Designing a minibinder against Aliivibrio salmonicida peptide deformylase

The binder covers a surface of Aliivibrio salmonicida peptide deformylase made of a short strand, a helix and several loops, where hydrophobic side chains lie among acidic ones and exposed backbone. The binder has 64 residues and meets this surface mainly through its N-terminal segment and its first and fourth helices. All structures and effects on binding described here are computed, and experiments would be needed to confirm them.

Target sequence: MAVLEVLTFPDDRLRTVAKPVKTVTPEIQTFIDDMIETMYDEEGIGLAATQVDFHQRIVVIDVSETRDEPMVLINPVITQKSGDDGIEEGCLSVPGAKGMVPRSAEVSVTALDRDGNEFSFDADDLLAICVQHELDHLEGKLFVDYLSPLKRKRIKEKLEKIKKFNEKN

Starting binder sequence: MASERKREWIVDYAEDHGISPEADLAFLRAQGVRSYRDLDRLSPQELFRLLKALQREVARRAAQ

The predicted pose of the binder on its target:
Amino acid sequence: MAVLEVLTFPDDRLRTVAKPVKTVTPEIQTFIDDMIETMYDEEGIGLAATQVDFHQRIVVIDVSETRDEPMVLINPVITQKSGDDGIEEGCLSVPGAKGMVPRSAEVSVTALDRDGNEFSFDADDLLAICVQHELDHLEGKLFVDYLSPLKRKRIKEKLEKIKKFNEKN
Amino acid sequence: MASERKREWIVDYAEDHGISPEADLAFLRAQGVRSYRDLDRLSPQELFRLLKALQREVARRAAQ
Repeated sequence: MAVLEVLTFPDDRLRTVAKPVKTVTPEIQTFIDDMIETMYDEEGIGLAATQVDFHQRIVVIDVSETRDEPMVLINPVITQKSGDDGIEEGCLSVPGAKGMVPRSAEVSVTALDRDGNEFSFDADDLLAICVQHELDHLEGKLFVDYLSPLKRKRIKEKLEKIKKFNEKN
Repeated sequence: MASERKREWIVDYAEDHGISPEADLAFLRAQGVRSYRDLDRLSPQELFRLLKALQREVARRAAQ
């Protein structure tokens, strides 16, 4: 398994709208395993394929207390939303930034698992927030899009300075 | 979705909203978190619940 490079805002590749996975091939399964390893190495609770420069609808999530129960969502669709929730969110693609994002409190989801089998589940609490966060990535959306234009600009300028410094070295 | 260093996240959130670190520690102890070291051991679910409680406390103070 390999740790993949995570793209950081304001990289334009983060704005790509992911296309559906047509077939769950062994190559796709290997990539999913690499995504899971990357999520754990980065100490994240969710990761979307868009964040690792792969533009198909794939999400991995682990919100378990034991950090050993990964969920794989291929071609996920939210079929129902209800209630209002929100927390200060962070993102592996926006390091060092946090912001309050409005989310639905509960969601129902249909997706394919790692083997290409369809499944459905209801989510609340942290899982509901995480699902909505990751599915936004598949549409080219970042949590900073919900913040004020001023706050988003300050975050962008900060991360551009870090990227320029890293490229100089 | 990120799960960064939990102690820094809690302290940074409180400072961003004008709450002293000492007031945050007192609040955390009232929630059953006995030391700053306990913050680094929280599961994602425990961190979520603590952040929700802190958000409610911040909103309560802002409404006074």

Every change, such as M1V, is made in the binder, and each variant is built on and compared with the best design so far.

Variant 1. M1V, E4K and F48L are made together. Met1 nestles among target Ile45, Ile87, Glu89, Ile129, Cys130 and His133, with backbone hydrogen bonds to Ile45, Gly46 and Glu134. Glu4 grazes target Pro95 and Gly96, while Phe48 lies against target Ile87, Asp125, Leu126 and Ile129. The variant is a poorer predicted binder, with no reliable pose. Smaller side chains at 1 and 48 may underfill hydrophobic sites, though the changes cannot be separated.

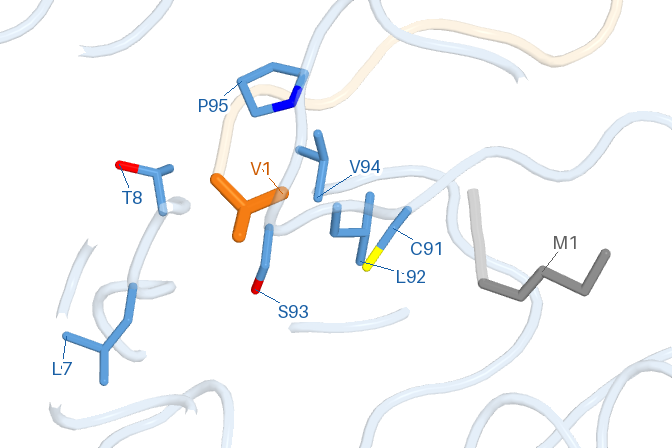
M1V, laid onto the earlier design's pose near target Cys91, Leu92 and Pro95, with the old side chain gray, the new one orange and target residues blue. Each close-up shows one of several predicted models, with close polar atoms joined by dashes; the discussion ignores those that don't recur across predictions.

Variant 2. E4N and F48H come with Q55G. Besides the Glu4 and Phe48 contacts, this affects Gln55, which hydrogen-bonds to the backbone of target Gly86 and Glu88 and touches Ile87 and Met100. The combination is predicted to impair binding, and its placement is uncertain. Histidine is more polar than phenylalanine, and glycine gives up the side-chain hydrogen bonds and favors a helix less; either could contribute.

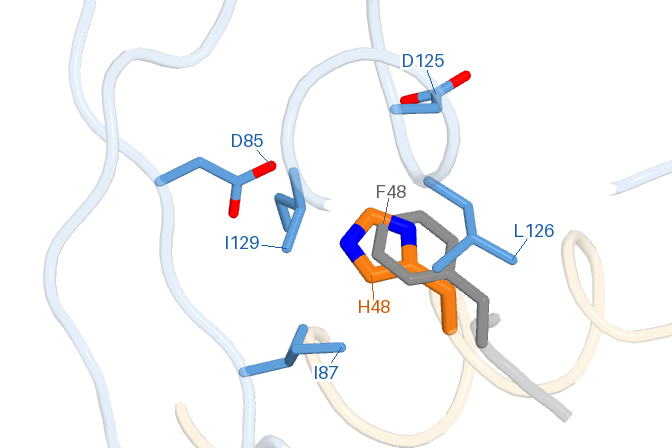
F48H with target Ile87, Asp125, Leu126 and Ile129.

Variant 3. P44Q replaces a proline at the start of the fourth helix that rests against target Ile45 and Arg67. The change is predicted to be damaging and yields no dependable pose. Proline's compact, rigid ring may both start the helix and fit the surface in a way glutamine cannot.

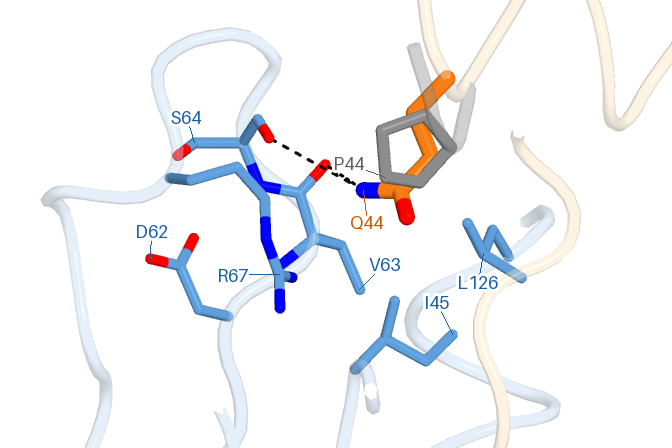
P44Q with target Ile45, Val63, Arg67 and Leu126.

Variant 4. A2L, P44Y and Q55R are combined. Ala2 touches target Gly90 and Cys91 and shares a backbone hydrogen bond with Gly90; Pro44 and Gln55 sit as described above. This is a poorer predicted binder, again without a trustworthy pose. Losing Pro44 is a plausible cause given variant 3, but all three replacements add bulk. The starting design remains the best so far.

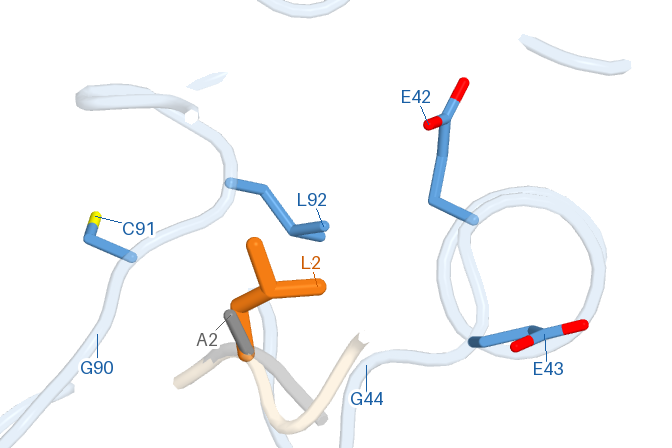
A2L with target Glu43, Gly90, Cys91 and Leu92.

Variant 5. A2Q is joined by L47F and L51Q. Ala2 lies against target Gly90 and Cys91, whereas neither leucine steadily touches the target. The set is predicted to improve binding, and all three changes are carried forward. Gln2 keeps the backbone bond and extends to target Leu92, Gln51 meets target Ile87, and Phe47 makes no steady contact. Binder Trp9 gains a hydrogen bond to the target Glu88 backbone, while Pro44, Gln45 and Gln55 each lose a contact. The glutamines' added reach may help, but no single change can be credited.

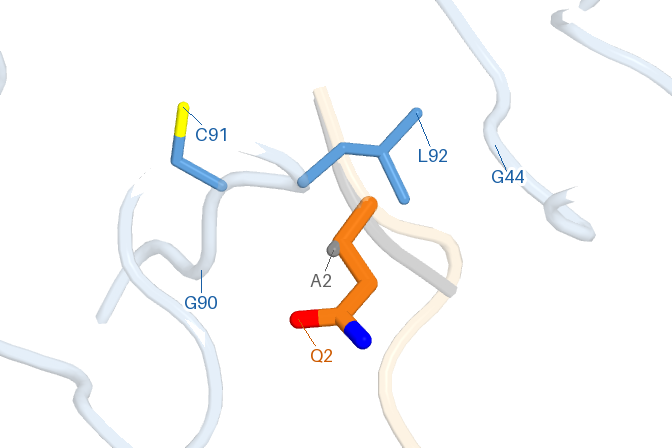
A2Q with target Gly90, Cys91 and Leu92.

Variant 6. Q51F exchanges the glutamine touching target Ile87 for an aromatic residue. Predicted binding is impaired, and the binder cannot be placed with confidence. Both leucine and glutamine allow a pose here, so the rigid ring may simply be too bulky.

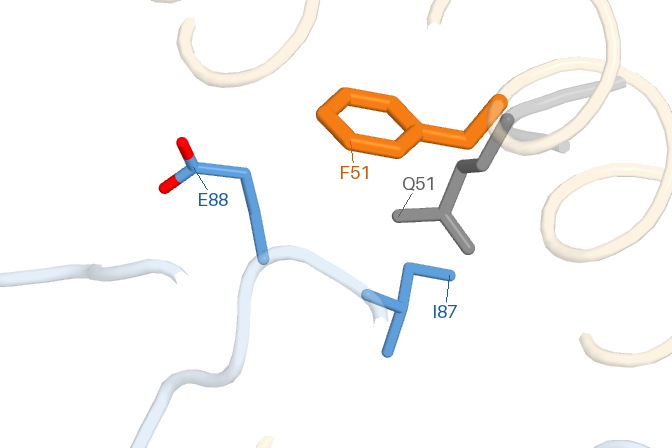
Q51F with target Ile87 and Glu88.

Variant 7. E4K, now alone, reverses the charge of a residue that only brushes target Gly90 and Lys98. It is predicted to be tolerated, with no gain, and is not kept. Lys4 lies near the like charge of target Lys98; binder Gln55 gains a hydrogen bond and Gln45 loses its bond to the target Val63 backbone. Position 4 seems peripheral, which points toward M1V or F48L as the problem in variant 1.

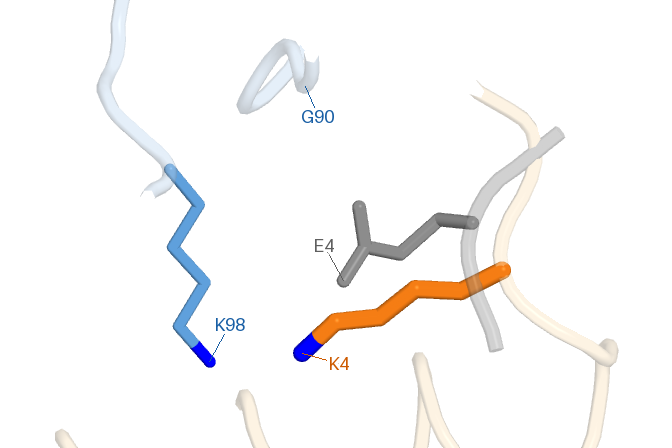
E4K with target Gly90 and Lys98.

Variant 8. Q2N shortens the side chain that contacts target Gly90, Cys91 and Leu92. Predicted binding is essentially unchanged, so Gln2 stays. Asn2 still touches Cys91 and Leu92 and trades the Gly90 hydrogen bond for one to the Cys91 backbone, an apparently even exchange.

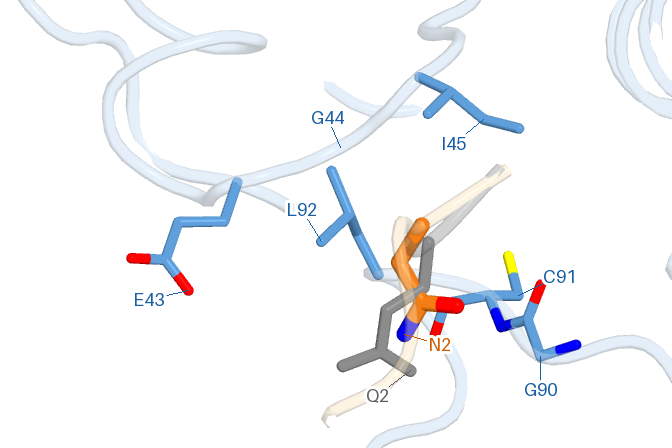
Q2N with target Gly90, Cys91 and Leu92.

Variant 9. E4P puts a rigid residue in place of the glutamate skimming target Gly90 and Lys98. The predicted effect is neutral, and Glu4 is retained. Pro4 has no steady target contact. Binder Trp9 and Gln45 lose hydrogen bonds and Gln51 leaves target Ile87, while Gln55 regains target Met100, suggesting that these edge contacts can rearrange at little net cost.

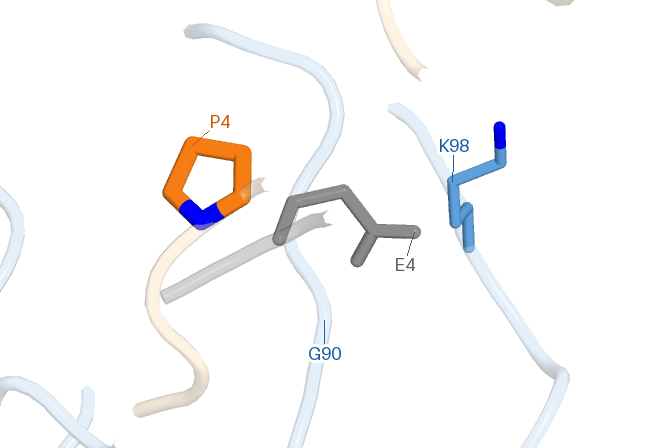
E4P with target Gly90 and Lys98.

Variant 10. K52A truncates a lysine that forms a salt bridge with target Asp85 and leans against Ile87. The change is predicted to be strongly damaging, and no credible pose emerges. Alanine offers neither charge nor reach, so the lysine probably secures the fourth helix to this acidic loop.

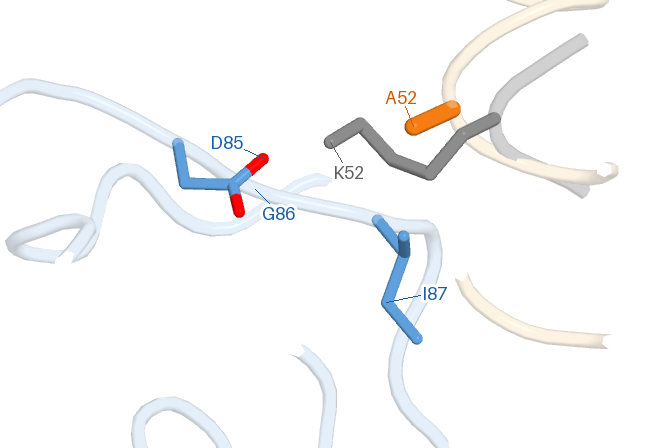
K52A with target Asp85, Gly86 and Ile87.

Variant 11. E4Q removes the charge from Glu4, which lies loosely beside target Gly90 and Lys98. It is predicted to be tolerated but brings no advantage and is set aside. Gln4 makes only glancing contact with target Glu88, Glu89 and Gly90, and binder Ser3 picks up target Gly44. Charge at position 4 again seems to matter little.

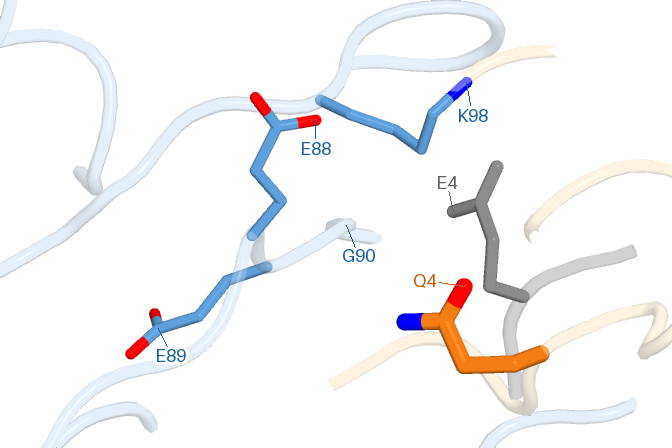
E4Q with target Glu88, Glu89, Gly90 and Lys98.

Variant 12. W9M replaces a first-helix tryptophan that contacts target Glu88 and Lys98 and hydrogen-bonds to the Glu88 backbone. The result is a better predicted binder and becomes the best design so far. Met9 gives up that bond but touches target Glu88, Glu89 and Lys98. Binder Arg5 now reaches target Gly96, Glu8 meets Lys98, and Ser43 hydrogen-bonds to Glu65. Binder Ser3 loses its backbone bond to target Glu43, and Tyr13 and Lys52 each shed a contact. A slimmer, flexible side chain may let the helix settle more comfortably.

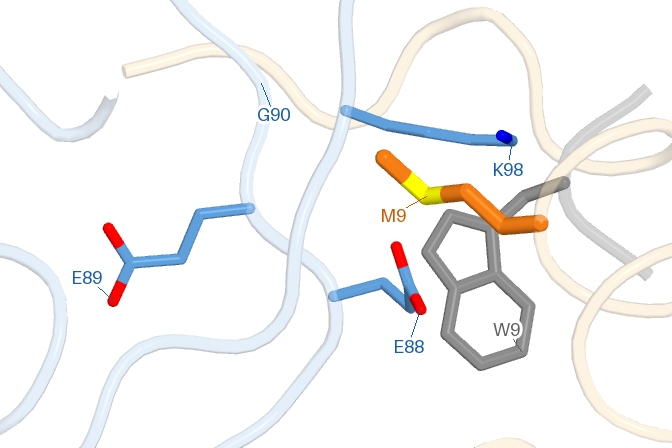
W9M with target Glu88, Glu89 and Lys98.

Variant 13. S3F enlarges a serine that now has no steady target contact. The change is predicted to be highly advantageous and is carried forward. Phe3 sits against target Ile45, Ile87 and Leu126. Binder Glu4 gains a hydrogen bond to the target Gly96 backbone and Gln45 regains target Leu126, although the Gln2 packing against Gly90 is lost. The ring probably buries a hydrophobic patch that serine left uncovered, sharing target Ile87 and Leu126 with binder Phe48.

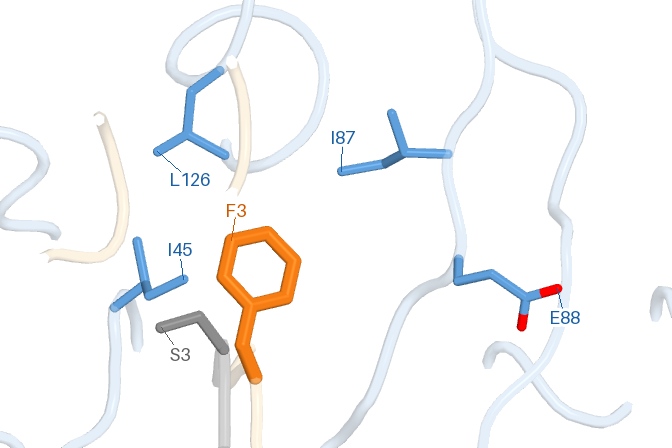
S3F with target Ile45, Ile87 and Leu126.

Variant 14. Q45F replaces a glutamine that hydrogen-bonds to the target Val63 backbone and touches Glu65 and Leu126. The variant is predicted to bind more poorly. Phe45 contacts only Glu65, and binder Ser43 loses its hydrogen bond to that residue. The Val63 bond vanished without penalty in variants 7 and 9, so an awkwardly fitting ring is the likelier cause.

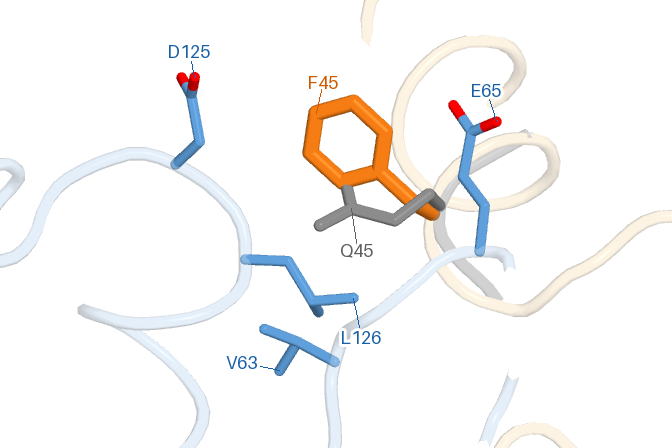
Q45F with target Val63, Glu65 and Leu126.

Variant 15. E4P is tried again, now that Glu4 hydrogen-bonds to the target Gly96 backbone. Predicted binding stays about level, and the change is not adopted. Pro4 rests against target Gly90, and binder Met1 loses its packing against target Ile45. The Gly96 bond appears dispensable or easily offset.

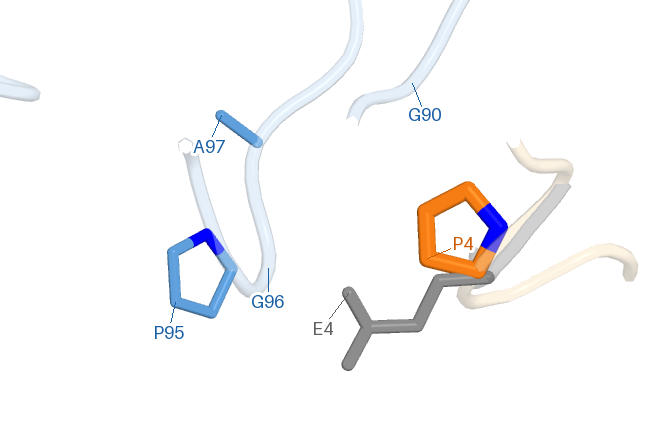
E4P with target Gly90, Pro95 and Gly96.

Variant 16. D24L and R37A accompany Q45M. Asp24 and Arg37 have no steady target contact, while Gln45 meets target Val63, Glu65 and Leu126. The set is predicted to be tolerated, without improvement, and is not kept. Leu24 and Ala37 remain off the interface. Met45 touches all three target residues without the hydrogen bond, and binder Met9 loses target Glu89. A flexible, unbranched shape may matter more than polarity at position 45.

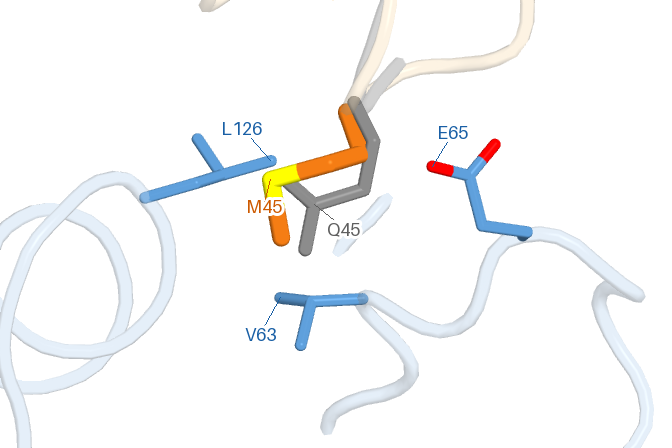
Q45M with target Val63, Glu65 and Leu126.

The best design overall is variant 13, which carries A2Q, S3F, W9M, L47F and L51Q. It is a far better predicted binder than the starting design, and its interface is modelled with confidence.

Final binder sequence: MQFERKREMIVDYAEDHGISPEADLAFLRAQGVRSYRDLDRLSPQEFFRLQKALQREVARRAAQ

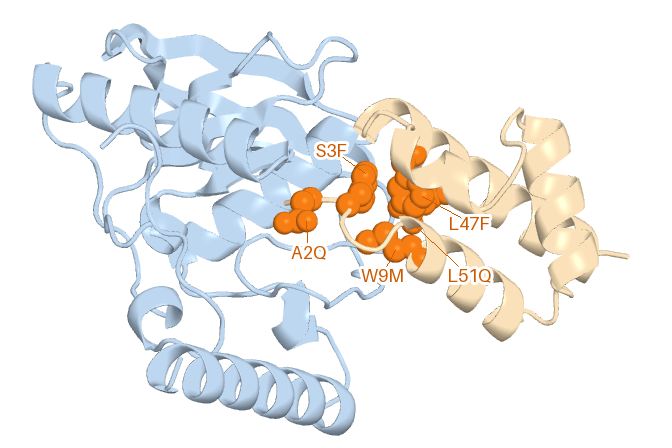
The final complex, with the target pale blue, the binder pale orange and side chains that differ from the start as orange spheres.

The predictions favor a binder that covers the hydrophobic surface formed by target Ile45, Ile87, Leu126 and Ile129 and ties down its edges. The clearest preferences are an aromatic ring at binder position 3, a lysine at 52 to pair with target Asp85, proline at 44, and methionine over tryptophan at 9. Binder Met1, Phe48 and Gln55 make extensive contacts or backbone-directed hydrogen bonds and are worth keeping, although they were only changed in combinations.

Around this core, the predictions accept glutamine or asparagine at binder position 2, glutamine at 51, and glutamine or methionine at 45. Position 4 is permissive, taking either charge, an amide or proline. They argue against phenylalanine at 45 or 51, against replacing Pro44, and most strongly against trimming Lys52 to alanine.